# Side-chain changes at the interface of a nanobody and a DUF732 protein

## The starting design

The starting design was a 112-residue nanobody (VHH) modelled against a DUF732 domain-containing protein from Pleurocapsales, possibly a single domain of it. All structures and binding outcomes were predicted by computation, and none was measured.

Target sequence: MVLRKKATTIKQVVAGIFSLLYLGVGVNNEVLAVALQNPGEFSLILKSEEDLYINAAYNYLVKEGKLTEANLIKKTPDNQIKVGKAYCSMLSAGKTLNEVVDRYRYHIHEMKIGESREKELINLNDALLASAITYLCPEFNPSN

Starting design: EVQLVESGGGLVQAGGSLRLSCVASGITIGDFWMAWYRQPPGNERDWVATIFTGMTFYADSVKGRFTVSRDNAKNTLYLQMNSLEPEDTATYYCWDFRYDIWGQGTLVTVSS

Predicted structure:
Amino acid sequence: MVLRKKATTIKQVVAGIFSLLYLGVGVNNEVLAVALQNPGEFSLILKSEEDLYINAAYNYLVKEGKLTEANLIKKTPDNQIKVGKAYCSMLSAGKTLNEVVDRYRYHIHEMKIGESREKELINLNDALLASAITYLCPEFNPSN
Amino acid sequence: EVQLVESGGGLVQAGGSLRLSCVASGITIGDFWMAWYRQPPGNERDWVATIFTGMTFYADSVKGRFTVSRDNAKNTLYLQMNSLEPEDTATYYCWDFRYDIWGQGTLVTVSS
């Protein structure tokens, strides 16, 4: 039985597909079939940009074998969302991507916490910034 | 206007304690990235402690003696300094990552 709620959910599914295409995520017949069969479940898949941001940063770090960094995201996801939003705020205020990267690399280096720990924090912030300009503030992504 | 203002410095005997405060105005210090630095007389500025959301980091020379914390309701960053030593004598500065701003500093003098 199709009601106004179902029609609204279909509009959400279509908007979600356009967002995925805009962000460079491919939409194929399998994705479309899942979305049309499970409109409510597809809406959950396209939930907050914060969920996409967190999952993308986490999955990238796992894929790269950077499990210590990925665990930090898993343990404190709300804190890492605040980091992504702060990076977007800096870019909106006119900072370049290079200025943001240079600043966190400089500060992490100044902490003198050892090469291994320094690399972990750099890897974490590289992943968070890349995910932020993909899902939180895509207008600052130079690939667009 | 965005400002950081440190306070709580002073003269203290070795083994004593001090708590430094850094009050932010013109910004809300969220759970983002702030740090304490210090400049000993005649020397370069050295990193002391960082608070980064829910994580804290300390220079080896202060680890176990100093604690960085913040109170978002008071818009204030703190540095609790215990078991102070004469080599802790310095002007202490607070720094905010997002705005790249420094306070004016507060002098801590630890006497023998």
């Amino acid at each position: 039985m199709v009601l106004r709620k179902k029609a609204t959910t279909i509009k959400q599914v279509v908007a979600g597909i356009f967002s995925l295409l805009y962000l460079g995520v491919g939409v194929n017949n399998e994705v479309l079939a899942v979305a049309l069969q499970n409109p409510g479940e597809f809406s959950l898949i396209l939930k907050s940009e914060e969920d996409l941001y967190i999952n993308a940063a986490y999955n990238y770090l796992v894929k790269e074998g950077k499990l210590t960094e990925a665990n930090l995201i898993k343990k404190t996801p709300d804190n890492q969302i605040k980091v992504g939003k702060a990076y977007c705020s800096m870019l909106s205020a006119g900072k370049t991507l290079n200025e943001v990267v240079d600043r966190y690399r400089y500060h992490i280096h100044e902490m003198k916490i050892g090469e291994s720990r320094e690399k972990e924090l750099i890897n974490l912030n590289d992943a968070l910034l890349a995910s932020a300009i993909t899902y939180l503030c895509p207008e600052f992504n130079p690939s667009n | 206007e965005v400002q950081l203002v440190e306070s709580g410095g002073g003269l203290v005997q070795a083994g004593g304690s001090l708590r430094l405060s850094c009050v932010a105005s013109g910004i809300t210090i969220g759970d983002f990235w702030m740090a304490w630095y210090r400049q000993p007389p005649g020397n370069e500025r050295d990193w002391v402690a960082t608070i980064f959301t829910g994580m804290t980091f300390y220079a080896d020379s202060v680890k176990g003696r100093f604690t960085v914390s913040r109170d978002n309701a008071k818009n204030t960053l703190y540095l609790q300094m215990n078991s102070l030593e004469p080599e802790d004598t310095a002007t202490y500065y607070c720094w905010d990552f997002r705005y790249d701003i420094w306070g004016q500093g507060t002098l801590v003098t630890v006497s023998s």

Numbering is sequential along each chain and follows no antibody scheme. The nanobody sat on a largely helical surface. In CDR1, D31 formed a salt bridge with target K82, and F32 lay against target V83, A86 and Y87. Binder W33, Y37, T50 and W95 gathered around target H107. CDR2 reached target L72, N79, V83, M111 and L121, while CDR3 covered target M90, R103 and Y104. Each trial was made from, and compared with, the working design, the best found up to that point.

## Contacts along the three loops

In trial 1, F57T/D100E was predicted to strongly disfavour interaction with the target. CDR2 residue F57 had rested on target M111 and L121, and CDR3 residue D100 on target R103. Threonine offers much less nonpolar surface, and glutamate lengthens the acid. No reliable pose emerged to show which mattered.

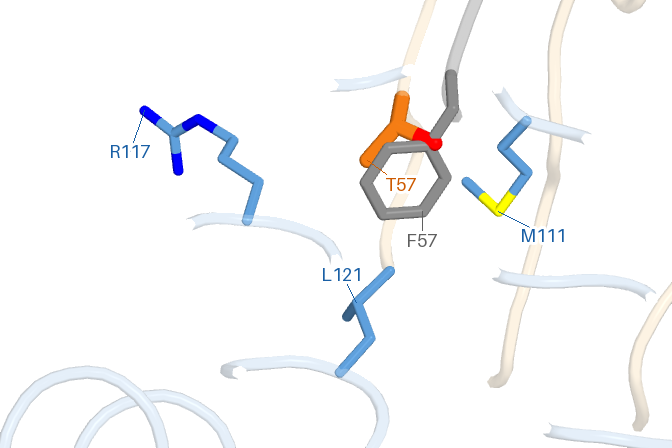
Binder F57T near target M111, R117 and L121, with the old side chain gray, the new one orange and target residues blue. Dashes in these pictures mark polar contacts in a single prediction; only those that persist from model to model count as bonds in the text.

For F52L/F57K/F97L in trial 2, the predicted binding outlook was strongly negative. Three rings were removed: F52 from target V83, F57 from target M111 and L121, and CDR3's F97 from target Y87, M90, R103 and Y104. The variant could not be placed confidently, plausibly because so much packing was disturbed at once.

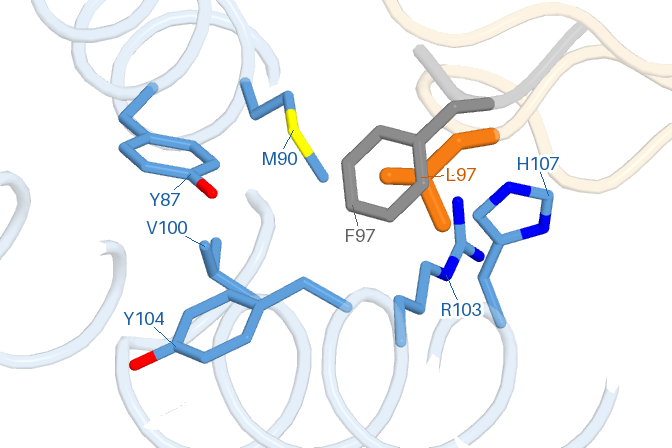
Binder F97L among target Y87, M90, V100, R103, Y104 and H107.

In trial 3, D31Q/F32L appeared highly detrimental to modelled binding. Glutamine removed the charge that paired with target K82, and leucine replaced the ring on target V83, A86 and Y87. With the pose uncertain, neither CDR1 change could be singled out.

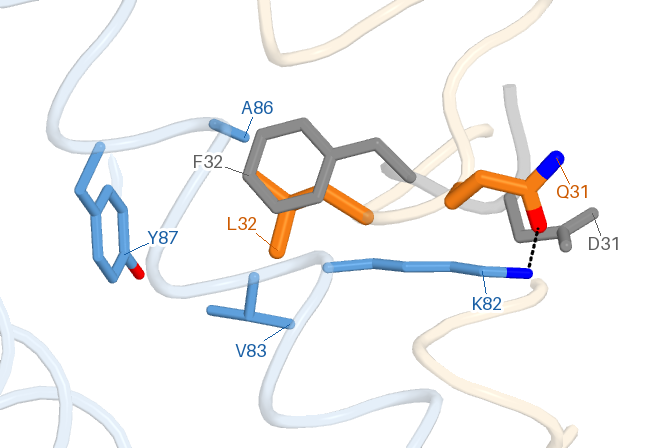
Binder D31Q/F32L beside target K82, V83, A86 and Y87.

Under T50R/T53N/F97A, in trial 4, predicted interaction was strongly disfavoured, and no dependable pose was found. Binder T50 had hydrogen-bonded to target H107, and T53 had touched target N79 and V83. Arginine may have crowded the histidine, while alanine would leave the space of the F97 ring nearly empty.

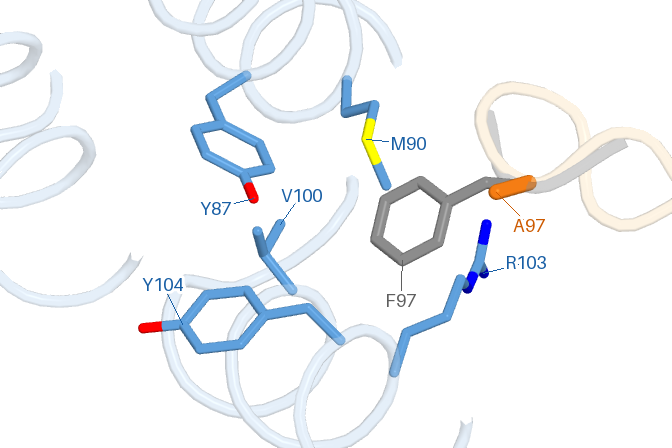
Binder F97A, laid onto the earlier pose, near target Y87, M90, V100, R103 and Y104.

The computed outlook for R98W alone, in trial 5, was strongly negative. This CDR3 arginine had hydrogen-bonded to target S89, lain against target M90 and made a backbone hydrogen bond with target R103. The variant gave no trustworthy pose, perhaps because the broad, rigid indole could not fit where the flexible chain had.

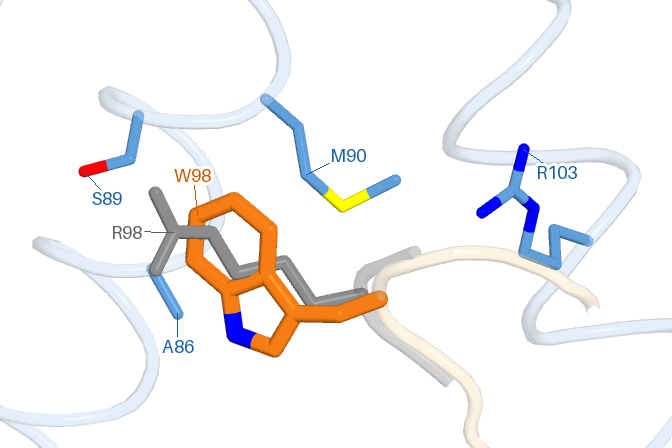
Binder R98W beside target A86, S89, M90 and R103.

## The surface from target N79 to R103

In trial 6, T53N/Y99P appeared highly beneficial to predicted binding. In CDR2, N53 kept the contact with target V83 and exchanged packing on target N79 for a hydrogen bond to target Q80, a natural partner for an amide. CDR3 position 99 only grazed target R103 with either residue. Elsewhere, binder F32 reached target M90, and W33 gained a hydrogen bond to target Y87. Both changes entered the working design. T53N had also been present in trial 4, so it was not enough to offset the other changes there.

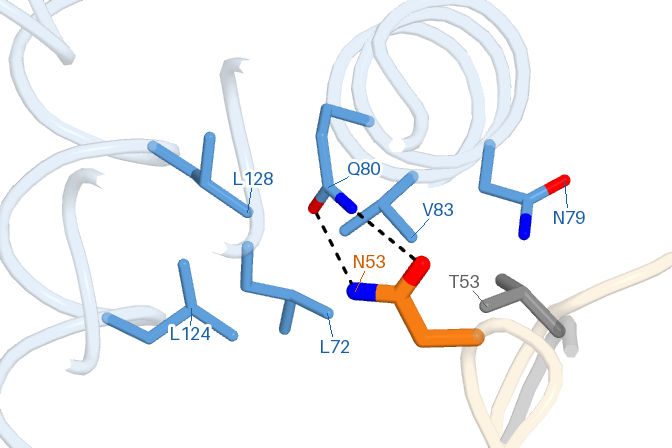
Binder T53N near target L72, N79, Q80, V83, L124 and L128.

With N53V/W95L/R98Y in trial 7, interaction was predicted to be strongly disfavoured. Valine could not keep the hydrogen bond to target Q80, leucine removed the CDR3 indole from target H107, and tyrosine replaced the arginine on target M90. The pose was unresolved, leaving their separate effects unknown.

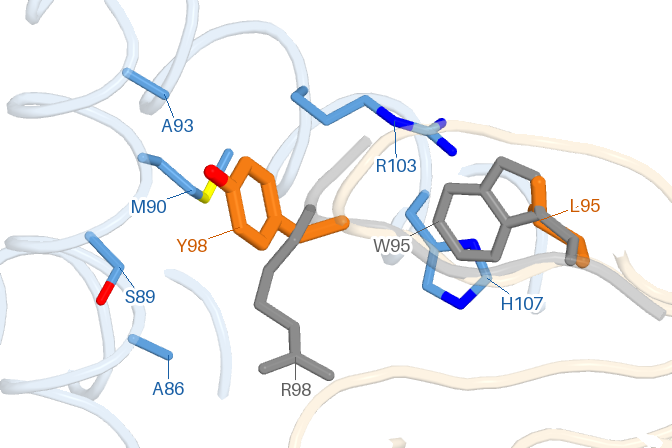
Binder W95L/R98Y with target A86, S89, M90, A93, R103 and H107.

In trial 8, the predicted outlook for D31E/G54H/F97Y was negative. Binder E31 touched target N79 and K82 but lacked the salt bridge. CDR2's H54 hydrogen-bonded to target N79, and Y97 left target Y87 while gaining hydrogen bonds to the target backbone. These additions apparently did not make up for the losses, which included W33 on target Y104, N53 on target V83 and the backbone bond from R98 to target R103.

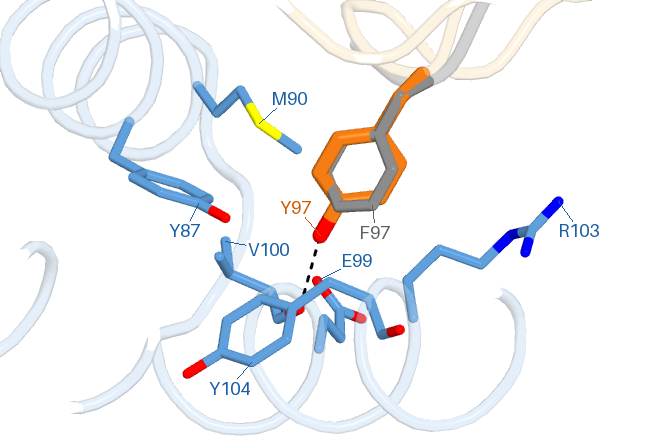
Binder F97Y among target Y87, M90, E99, V100, R103 and Y104.

D31H alone, in trial 9, appeared beneficial to computed binding. Histidine gave up the salt bridge but stayed against target K82, and it both packed against and hydrogen-bonded to target N79. A polar ring serving both roles seemed to suit this site better than a negative charge. Binder M55 also reached target L121, while F97 lost touch with target Y87. D31H joined the working design.

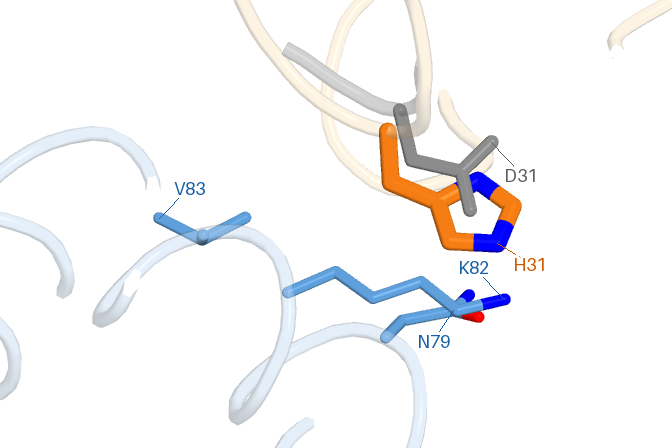
Binder D31H beside target N79, K82 and V83.

## The nonpolar patches around target M90 and M111

Under F57H/R98S, in trial 10, modelled interaction was strongly disfavoured. Binder F57 had by then spanned target M111, I113, R117 and L121, whereas the smaller, more polar histidine kept only M111. S98 scarcely reached target M90, and H31 lost target N79 and K82. Reduced coverage of both patches probably contributed.

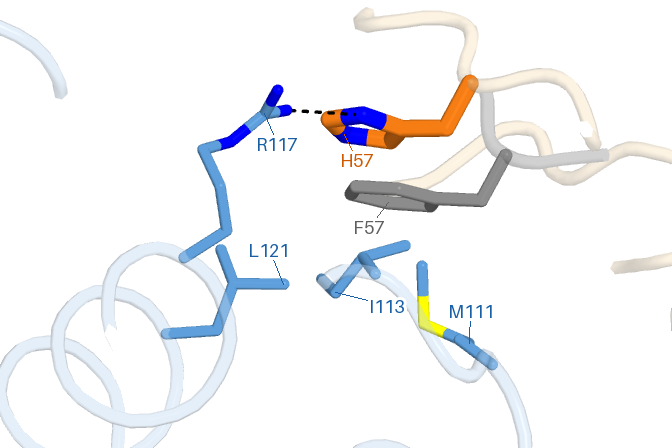
Binder F57H near target M111, I113, R117 and L121.

For H31S/R98V in trial 11, the binding forecast was strongly negative. Binder S31 made no lasting target contact, and V98 kept target M90 but lost A86 and the backbone bond to R103. Binder F32 also left target M90, and W33 lost its bond to target Y87. Both replacements may have been too short.

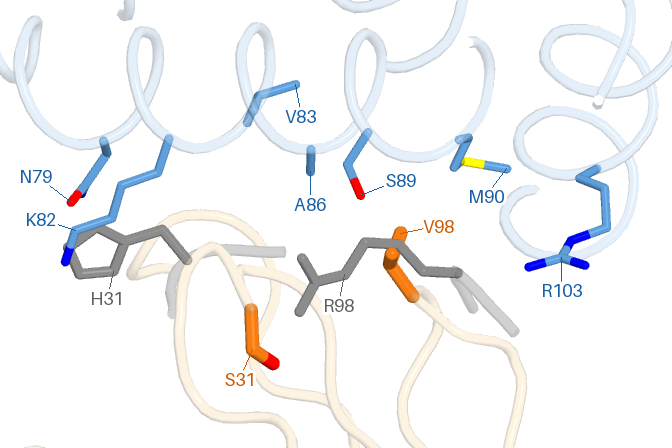
Binder H31S/R98V with target N79, K82, V83, A86, S89, M90 and R103.

In trial 12, the reversion P99Y appeared inconsequential for predicted binding. Either residue only brushed target R103, and proline was retained. This suggested that T53N had supplied most of the gain in trial 6.

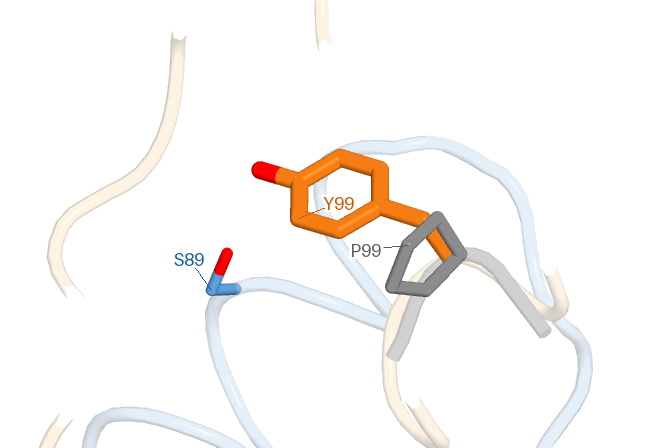
Binder P99Y shown with target S89.

With F32D/G54S in trial 13, predicted interaction was strongly disfavoured. The F32 ring had covered target V83, A86, Y87 and M90, but aspartate hardly met even A86. Binder position 54 stayed at the fringe of target N79, while W33, F52 and N53 each lost a contact. A short, charged residue on a nonpolar patch was the likelier cause.

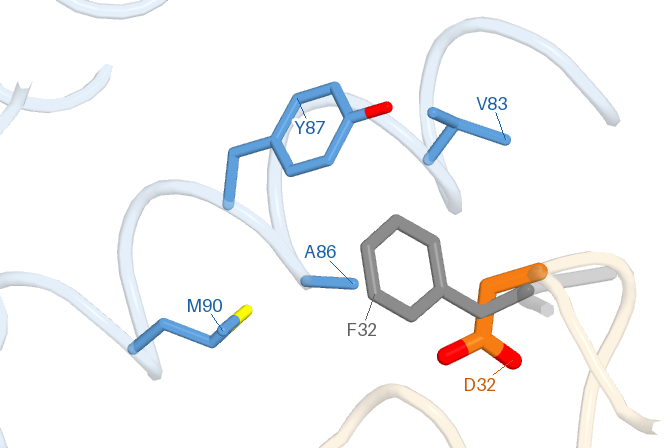
Binder F32D facing target V83, A86, Y87 and M90.

In trial 14, the modelled outlook for F32I/T50E/G54L was strongly negative, with no reliable pose. Isoleucine kept binder position 32 nonpolar but lost its flat ring, glutamate replaced the small hydrogen-bonding partner of target H107, and leucine added bulk near target N79. Any of these could have upset the fit.

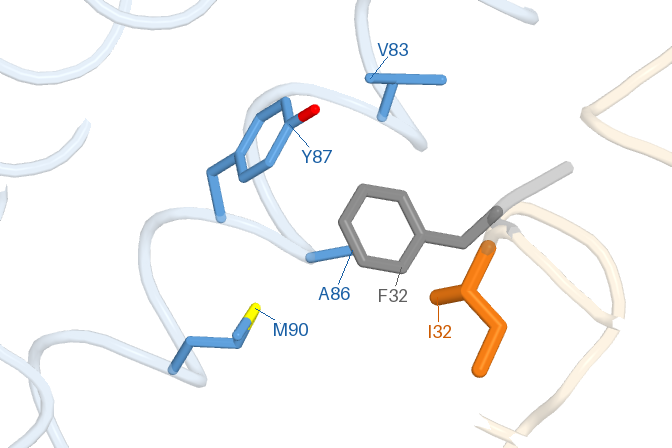
Binder F32I, laid onto the earlier pose, facing target V83, A86, Y87 and M90.

F32W/R98K, in trial 15, appeared highly detrimental to predicted binding. Despite its size, binder W32 touched only target A86. K98 preserved the positive charge but kept only target M90, and W33 lost its bond to target Y87. Shape therefore seemed to matter beyond aromatic character or charge.

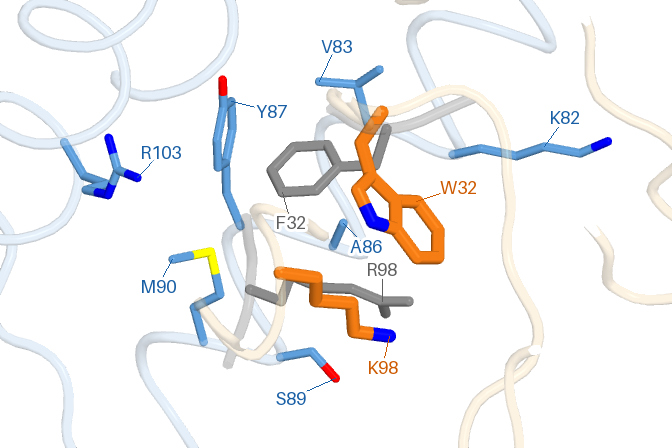
Binder F32W/R98K with target K82, V83, A86, Y87, S89, M90 and R103.

## The surroundings of target H107 and N125

Under F52Y/F97M/R98Y, in trial 16, interaction was predicted to be favoured. Binder Y52 stayed on target V83 and turned a packing contact with target N125 into a hydrogen bond, as an added hydroxyl allows. M97 kept target R103 and Y104 but left M90, while Y98 lay on target S89 and M90. Both CDR3 positions lost their backbone bonds to target R103. No change was isolated, and all three entered the working design. R98Y had also appeared in trial 7, so that result probably reflected its surroundings or companion changes.

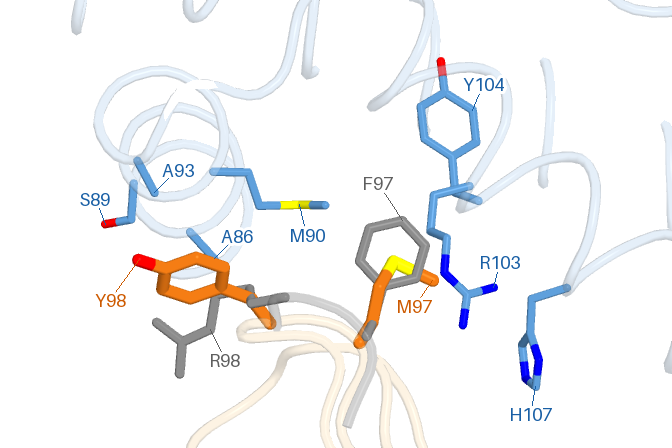
Binder F97M/R98Y with target A86, S89, M90, A93, R103, Y104 and H107.

For A35L/Y52W/M97V in trial 17, the computed outlook was strongly negative. Leucine enlarged a CDR1 residue that had just grazed target H107, tryptophan removed the hydroxyl near target N125, and valine shortened the chain on target R103 and Y104. Crowding and lost reach were both plausible, but the pose was too uncertain to tell.

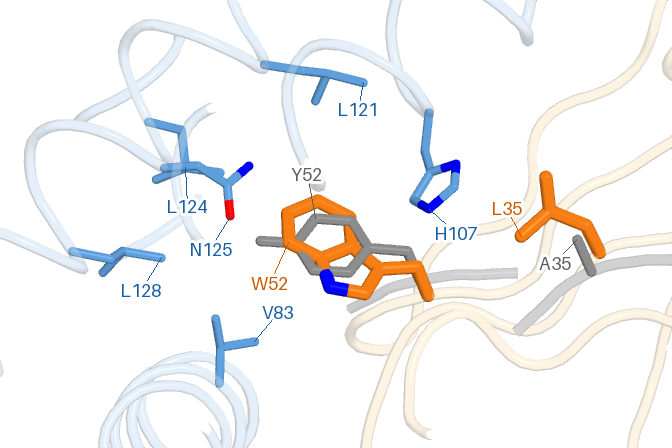
Binder A35L/Y52W with target V83, H107, L121, L124, N125 and L128.

In trial 18, T50I/M97I appeared highly detrimental to modelled binding, and again no pose could be trusted. Binder I50 lacked a hydroxyl for target H107, and I97 put a branched chain where flexible methionine had met target R103 and Y104. Neither effect was tested alone.

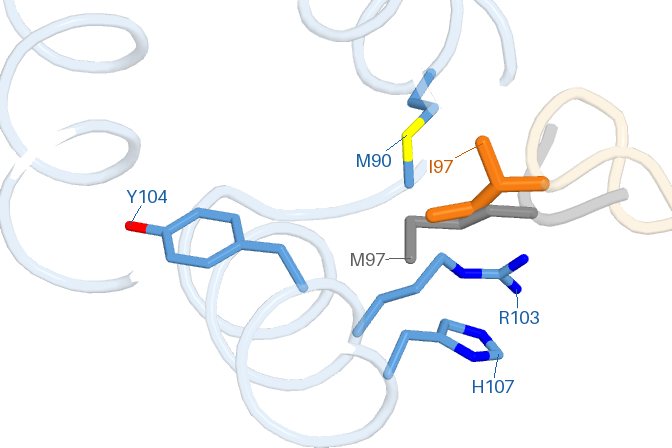
Binder M97I near target M90, R103, Y104 and H107.

## The final design

The best design overall came from trial 16 and carried D31H/F52Y/T53N/F97M/R98Y/Y99P. It had a confidently modelled interface and was predicted to bind far better than the start.

Final design: EVQLVESGGGLVQAGGSLRLSCVASGITIGHFWMAWYRQPPGNERDWVATIYNGMTFYADSVKGRFTVSRDNAKNTLYLQMNSLEPEDTATYYCWDMYPDIWGQGTLVTVSS

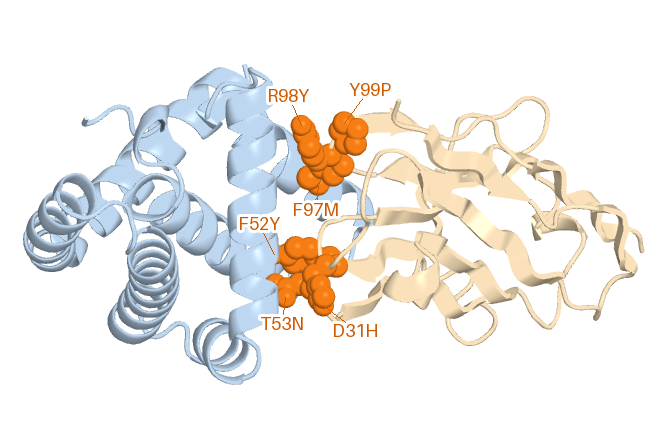
The final complex, with the target pale blue, the binder pale orange and side chains that differ from the start as orange spheres.

## What the target wants from a binder

The predictions favoured phenylalanine at binder position 32, over target V83, A86, Y87 and M90, and at 57, over target M111, I113, R117 and L121. They also favoured retaining binder W33, Y37, T50 and W95 around target H107, with D100 forming a salt bridge to target R103. Much of this evidence came from combined changes, and W33 and Y37 were never varied.

Around that core, the preferred side chains were neutral and able both to pack and to hydrogen-bond: binder H31 for target N79 and K82, N53 for target Q80 and V83, and Y52 for target V83 and N125. In CDR3, M97 with Y98 suited the surface from target S89 to Y104, whereas position 99 accepted proline or tyrosine.

The predictions argued against tryptophan at binder position 98 and, less directly, against short residues there, small or branched residues at 97, and replacing F32, T50 or F57. Extra hydrogen bonds were no guarantee of improvement when existing packing was lost.